The target is a C1q domain-containing protein from the oyster family, Ostreidae, and the sequence here may be just one domain of it.

Target sequence: MKGELTDLSKGIGFTATVSSTSSTWNSGTLVFNVVITNVGNGYNPSTGVFTAPTAGKYVFFVNVQAYSTQTIYVDVVLNGVTKVRTMAYSYSGSDEHDSGPNLAVLTVQKEDKVWVKHYSGTGYYTNGPLTTFSGFLI

Starting binder: MREELQNKLISAASKMNEIQEEVQKALEKAIKKGDKKKIKKYKEERKIIMAIFIIIIILLRALSRLS

Computed backbone of the complex, before any changes:
């Protein structure tokens, strides 16, 4: 692919969301299985893991949804180490949602892995792009 | 000079992460107490911090484009 991406590191980034079959999270890696974009092919929708194609400064963004008096906390992790946490809390009766966005700027080495891990609580998310995970090289 | 400016903006982003963590801890405490006024306040503060964070990211991207 000579010259087709004059600077392949430009435009590296992904955005993923969760399918409508998603339900309560209570352990493990959150797999954002619906790819909206995946330039540089670092995001694996089967595992939920971003593997950095190149070193650099990256932005990672996560939003999670809580439903009907539930709370969910999730971590953005770099190689298993928590870097930022977000939470969503819906305190009203049924049919209320809350979103919990957070982001971080991280220095990342080539082949470093970044994913979203459940920390505490449970939550529901609805079909569509309400719960998302994104990252891009600055 | 540009690299120094980038490093200062990265440091500012790290400080915003620290402030966001403090606000989320305060929000958690308010939730445990059932203090609806403080829950609303800290959710609003989280939005403001996110907006500032986005501005820092825009500046970082602009600096990388001036090379």

Every structure and binding outcome below is a computed prediction, with no experiment behind it.

## K38E

What is the expected effect of K38E on binding? Likely very little. The substitution reverses a charge in the binder's second helix, but neither lysine nor glutamate keeps a steady contact with the target. Elsewhere, the binder's I57 picks up a contact with target F136, to no clear benefit. The starting design remains the baseline.

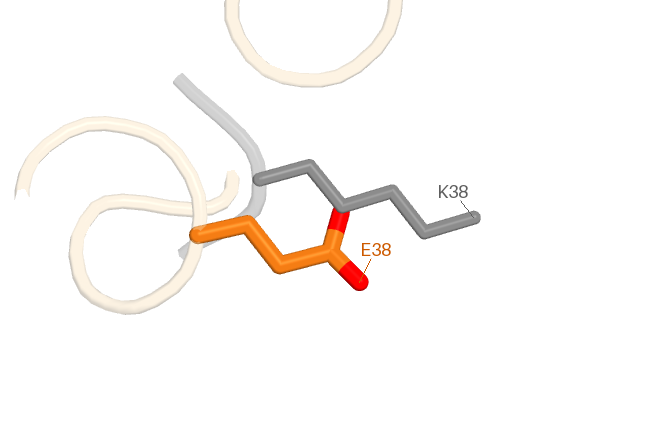
K38E, with the old side chain in gray and the new one in orange; target residues, blue in these close-ups, are too distant to appear here. Each close-up shows one of several predicted models, with close polar atoms joined by dashes; some don't hold up in repeat predictions, and the text doesn't count them.

## I57T

Would I57T make a stronger or a weaker candidate? Neither: predicted binding is about the same, and the baseline stays. In the second helix, the binder's I57 rests against the hydrophobic target residues V59 and L103, and threonine reaches both too. It is smaller and more polar, but keeps isoleucine's branched shape and a methyl group, which may be enough here.

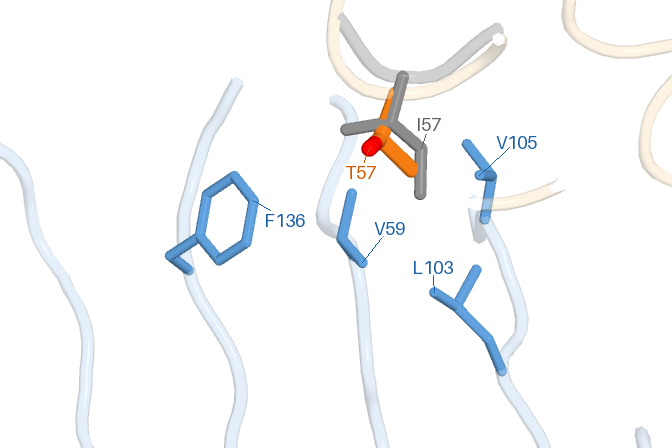
I57T beside target residues V59, L103, V105 and F136.

## F53Y

Would F53Y hurt the binder's grip? No, it is predicted to hold steady. This second-helix ring lies against target L103 with or without the added hydroxyl, which probably explains the tolerance. The binder's N17 does lose its hydrogen bond to the L103 backbone. With no net gain, the substitution is set aside.

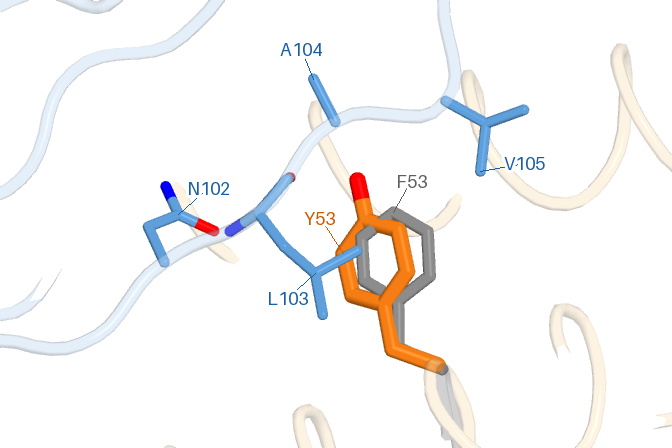
F53Y with target residues N102, L103, A104 and V105.

## Q24R

How is Q24R expected to compare with the baseline? About level, so it is not kept. From the first helix, the binder's Q24 hydrogen-bonds to target T86 and the backbone of R85. Arginine trades those bonds for packing against R85 and M87, bringing its positive charge close to that of R85. Meanwhile the binder's Q20 gains a hydrogen bond to target N102. The gains and losses may roughly cancel.

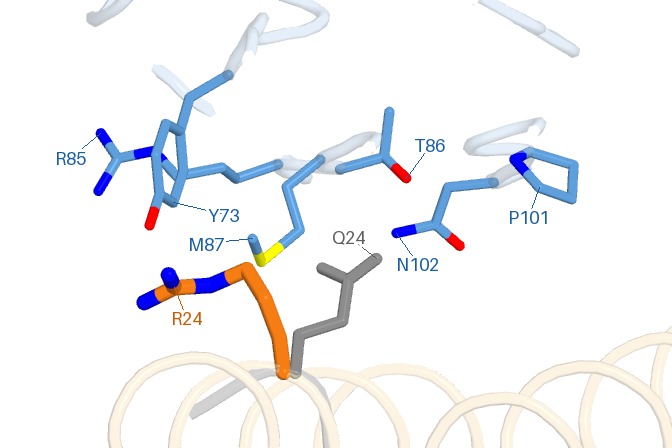
Q24R among target residues including R85, T86, M87 and N102.

## I54T

Is I54T a stronger or a weaker candidate for binding? Stronger, the prediction suggests, and it becomes the new baseline. The binder's I54, in the second helix, has no steady contact with the target, and threonine only grazes target L103. A smaller, more polar residue may suit the edge of the interface, but the contacts don't really explain the gain.

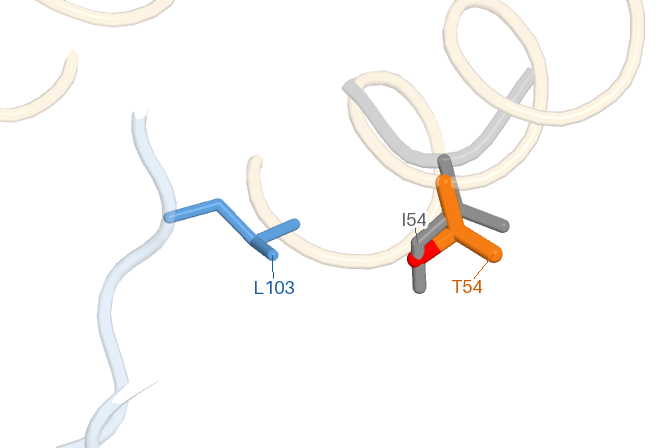
I54T near target L103.

## M50F

Would M50F loosen the binder's hold? Yes, binding is predicted to weaken, so methionine stays. The binder's M50 reaches from the second helix into a patch formed by target F61, P101, N102 and L103. Phenylalanine touches the same residues, so the difference is plausibly one of fit: a flexible methionine can follow an uneven surface in ways a rigid ring cannot.

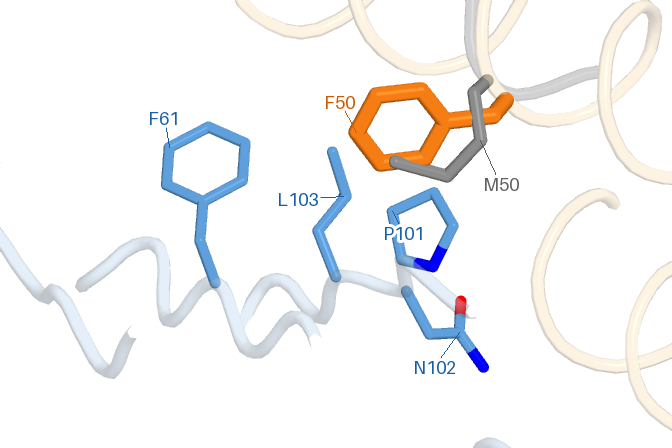
M50F against target residues F61, P101, N102 and L103.

## I10K, K36M, M50Q and S64W

What should we expect from combining I10K, K36M, M50Q and S64W? Much poorer predicted binding, and the variant is dropped. In the baseline, the binder's I10 leans on target K57, K36 on Y91, and M50 on the patch around F61, while S64 touches target I138 and hydrogen-bonds to its backbone.

The variant has no reliably modelled binding position, so its contacts can't be read. A lysine facing target K57 and a polar glutamine in a largely hydrophobic patch are both plausible liabilities, but no single substitution can be blamed.

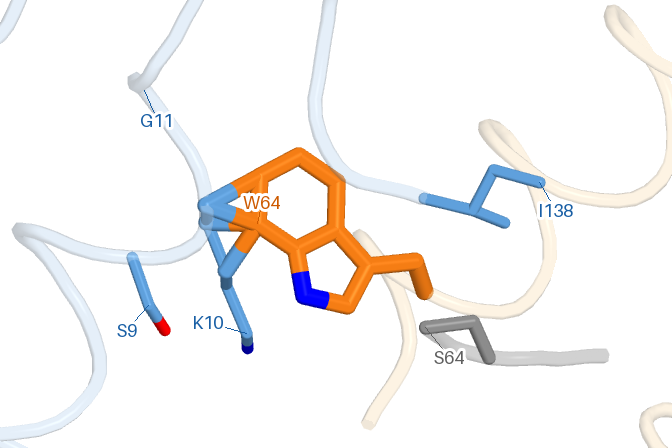
S64W, one of this variant's substitutions, with target residues S9, K10, G11 and I138.

## I10D

Does I10D give a stronger or a weaker candidate? Far weaker, by prediction, and the baseline is unchanged. Like isoleucine, aspartate at this first-helix position sits against target K57, and it even adds a salt bridge. But the binder loses hydrogen bonds from N17 and Q24 to the target backbone, along with the packing of S64 against target I138.

Lysine has a long hydrocarbon stem, and covering it with a nonpolar side chain may matter more than pairing with its charge. Aspartate is also a poor helix former.

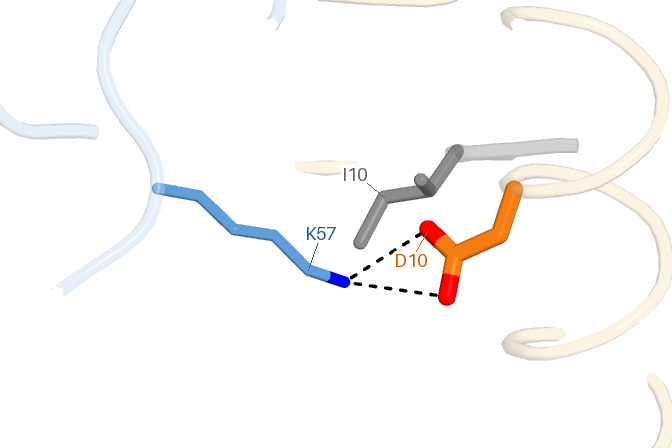
I10D beside target K57.

## S64Y

Would S64Y hurt the binder's grip? No, it is predicted to improve it, and the substitution joins I54T in the baseline. Near the end of the second helix, the binder's S64 touches target I138 and hydrogen-bonds to its backbone. Tyrosine gives up the bond but keeps the contact. Its broad ring probably covers the hydrophobic isoleucine better than a small serine can.

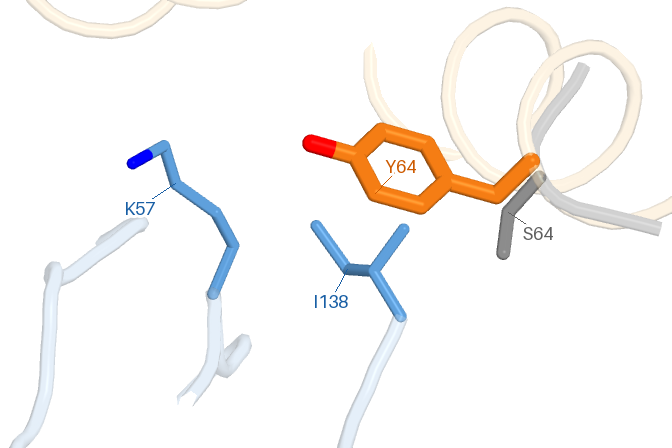
S64Y with target residues K57 and I138.

## R61E

What is the expected outcome of R61E? Binding is likely much impaired, so arginine stays. The binder's R61, in the second helix, lies against target F136 and hydrogen-bonds to the backbone of L137. Glutamate does neither and only brushes target I138. It is shorter and cannot donate a hydrogen bond to a backbone carbonyl, which may explain the drop. A bond gained between the binder's Q24 and target T86 doesn't make up for it.

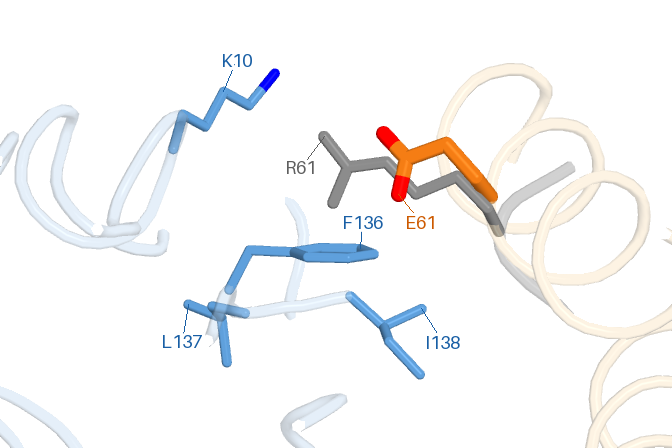
R61E near target residues K10, F136, L137 and I138.

## N17L

Would N17L be a stronger or a weaker binder? Much weaker in the prediction, and it is not carried forward. From the first helix, the binder's N17 hydrogen-bonds to the backbone of target L103. Leucine is similar in size but cannot make that bond, and settles against target V84 instead.

The binder's A13 also loses contact with target V105, although Q24 gains a bond to target T86 and I57 a contact with F136. The missing N17 bond may not be the whole story, since F53Y lost it at little predicted cost. Leucine may also shift how the helix sits.

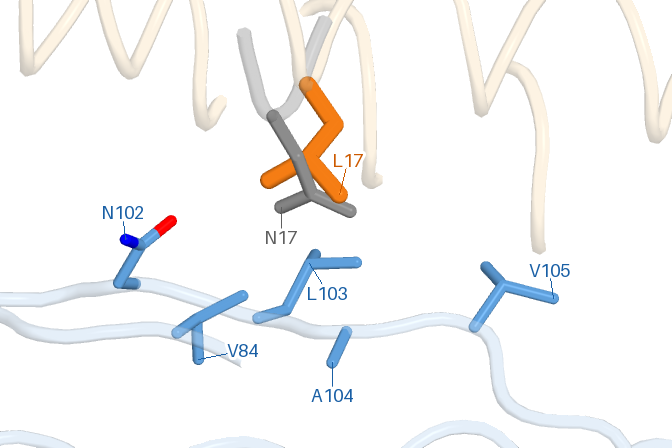
N17L with target residues V84 and N102 through V105.

## Q24R with T54 and Y64 in place

Would Q24R hurt the grip of the current baseline? Yes, this time binding is predicted to weaken, so glutamine stays. The binder's Q24 now hydrogen-bonds to the backbone of target R85 and touches M87. Arginine contacts both residues but loses the bond and again puts like charges together, while the binder's R46 gains a contact with target P101.

The compensating bond from the binder's Q20 is not gained this time, which could be why a once neutral substitution now carries a cost.

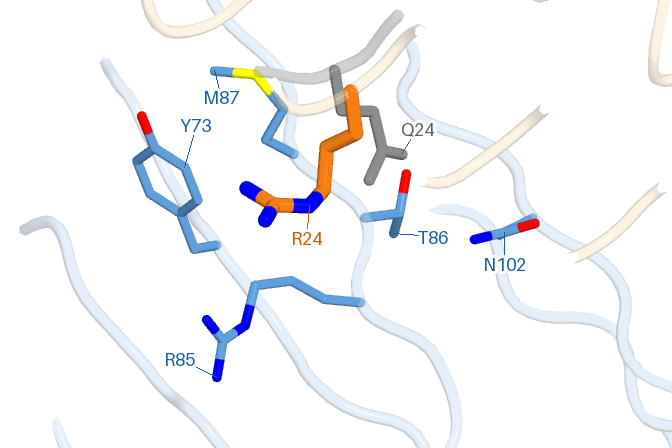
Q24R in the updated binder, with target residues including R85, T86 and M87.

## I10D with Y64 in place

How is I10D expected to fare against the current baseline? Far worse, as before, and it is discarded. The binder's I10 still rests on target K57, but with aspartate there the model finds no convincing way to seat the binder. That fits the idea that this position prefers a nonpolar side chain to a charge partner.

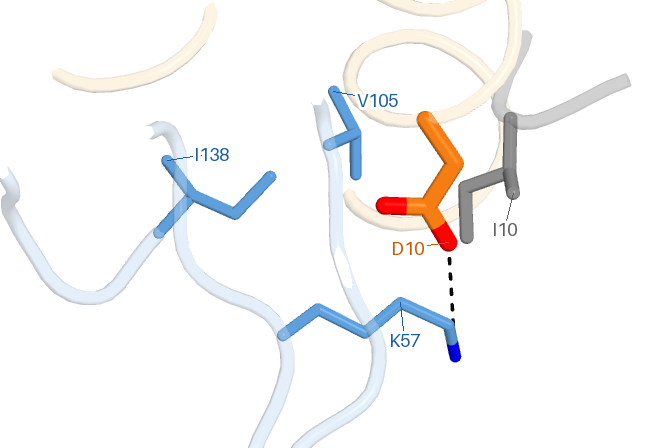
I10D in the updated binder, near target residues K57, V105 and I138.

## Q20S, E28W, R61F and Y64R

Do Q20S, E28W, R61F and Y64R together make a stronger or a weaker candidate? A far weaker one, according to the prediction, so none is kept.

Locally, much looks attractive. In the first helix, Q20 only skims target P101 and N102, whereas serine hydrogen-bonds to N102. E28 hardly reaches target Y73, whereas tryptophan lies against Y73 and M87. In the second helix, F61 contacts target F136 and I138, and R64 keeps the I138 contact while adding a bond to its backbone. The binder's R46 and I57 gain packing too.

However, the binder's hydrogen bonds from N17, Q24 and R61 to the target backbone all disappear. Those losses may outweigh the new contacts, though the substitutions can't be judged separately.

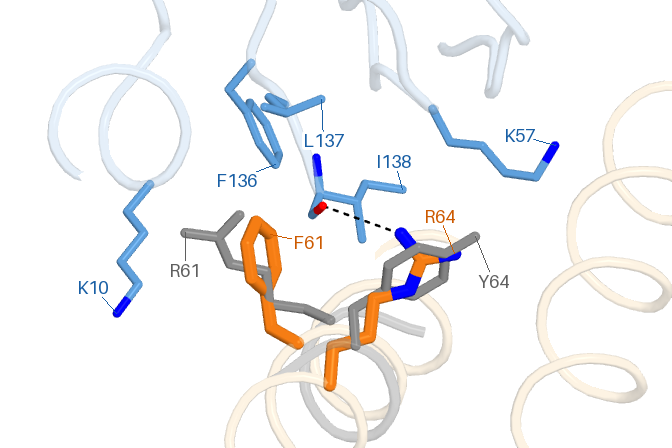
R61F and Y64R with target residues including F136, L137 and I138.

## I10W, R46I, M50N and T54M

Would I10W, R46I, M50N and T54M together hurt the grip? Yes, the predicted loss is large, and the baseline stands. No dependable bound arrangement emerges.

In the baseline, the binder's R46 forms a salt bridge with target D98 and hydrogen-bonds to the backbones of M87 and S99, none of which an isoleucine side chain can do. M50N puts a short polar group at the patch around target F61, I10W adds bulk beside target K57, and T54M undoes an earlier gain near target L103. Any of these could contribute.

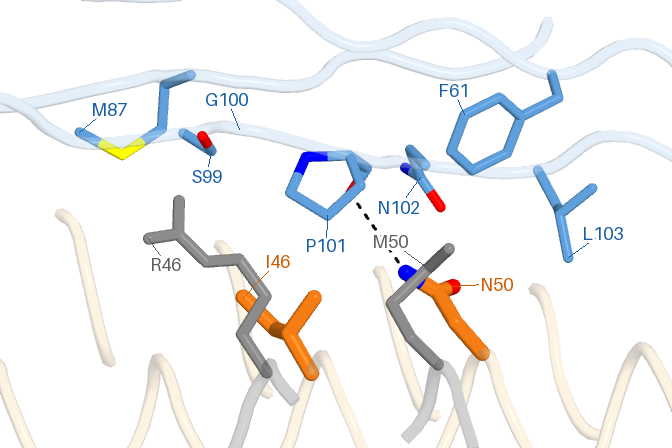
M50N and R46I with target residues including F61, M87, S99, P101 and L103.

## L27M, I39L, K47N and F53Y

What is the expected outcome of L27M, I39L, K47N and F53Y together? Binding is likely improved, and all four enter the baseline.

In the first helix, M27 keeps leucine's contact with target M87. In the second, L39 reaches target Y89 as well as the Y91 that isoleucine touched, while position 47 has no steady contact as either lysine or asparagine. Y53 keeps the contact with target L103, and now also touches V105 and hydrogen-bonds to its backbone. The binder's L60 loses contact with target I138.

The wider packing and new bond could explain the gain, but F53Y alone was neutral in the starting design, so the credit belongs to the group.

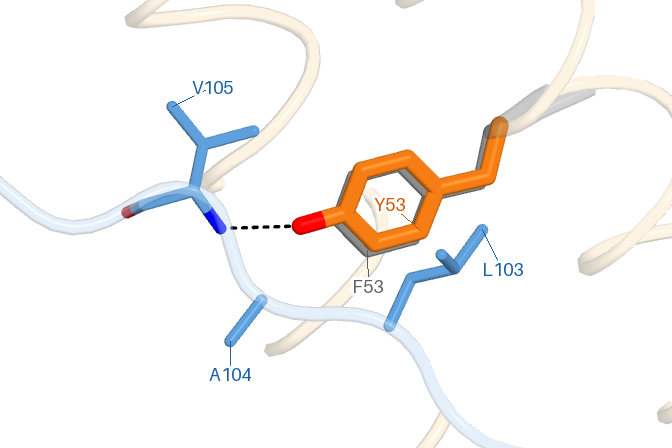
F53Y with target residues L103, A104 and V105.

## What this target wants

The best design carries L27M, I39L, K47N, F53Y, I54T and S64Y. It is predicted to bind far better than the start, with a confidently modelled interface.

Final binder: MREELQNKLISAASKMNEIQEEVQKAMEKAIKKGDKKKLKKYKEERNIIMAIYTIIIILLRALYRLS

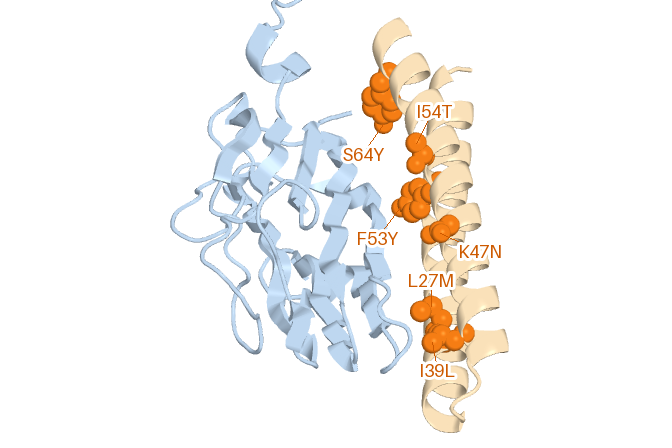
The whole final complex, with the target in pale blue, the binder in pale orange and the side chains that differ from the start as orange spheres.

The predictions favor a binder that covers the hydrophobic parts of the target's strands with well-fitting side chains. That means a flexible methionine at binder position 50 for the patch around target F61 and L103, isoleucine at 10 against target K57, and tyrosine at 64 against target I138. Position 57 accepts isoleucine or threonine, and 54 does better with threonine. The binder's M27, I31 and L39 cover target M87, Y89 and Y91, though none was tested alone.

They also favor polar side chains that reach the target's backbone: the binder's N17 to L103, Q24 to R85 and R61 to L137, joined in the best design by Y53 to V105. The binder's K43 and R46 add further backbone bonds and salt bridges to target D98, suggesting that long, positive side chains suit those positions, although neither was varied alone.

The predictions argue against aspartate at binder position 10, leucine at 17, phenylalanine at 50, glutamate at 61 and, in the improved binder, arginine at 24 beside target R85. A new salt bridge or extra packing is a poor bargain in these models when several backbone hydrogen bonds are lost along the way.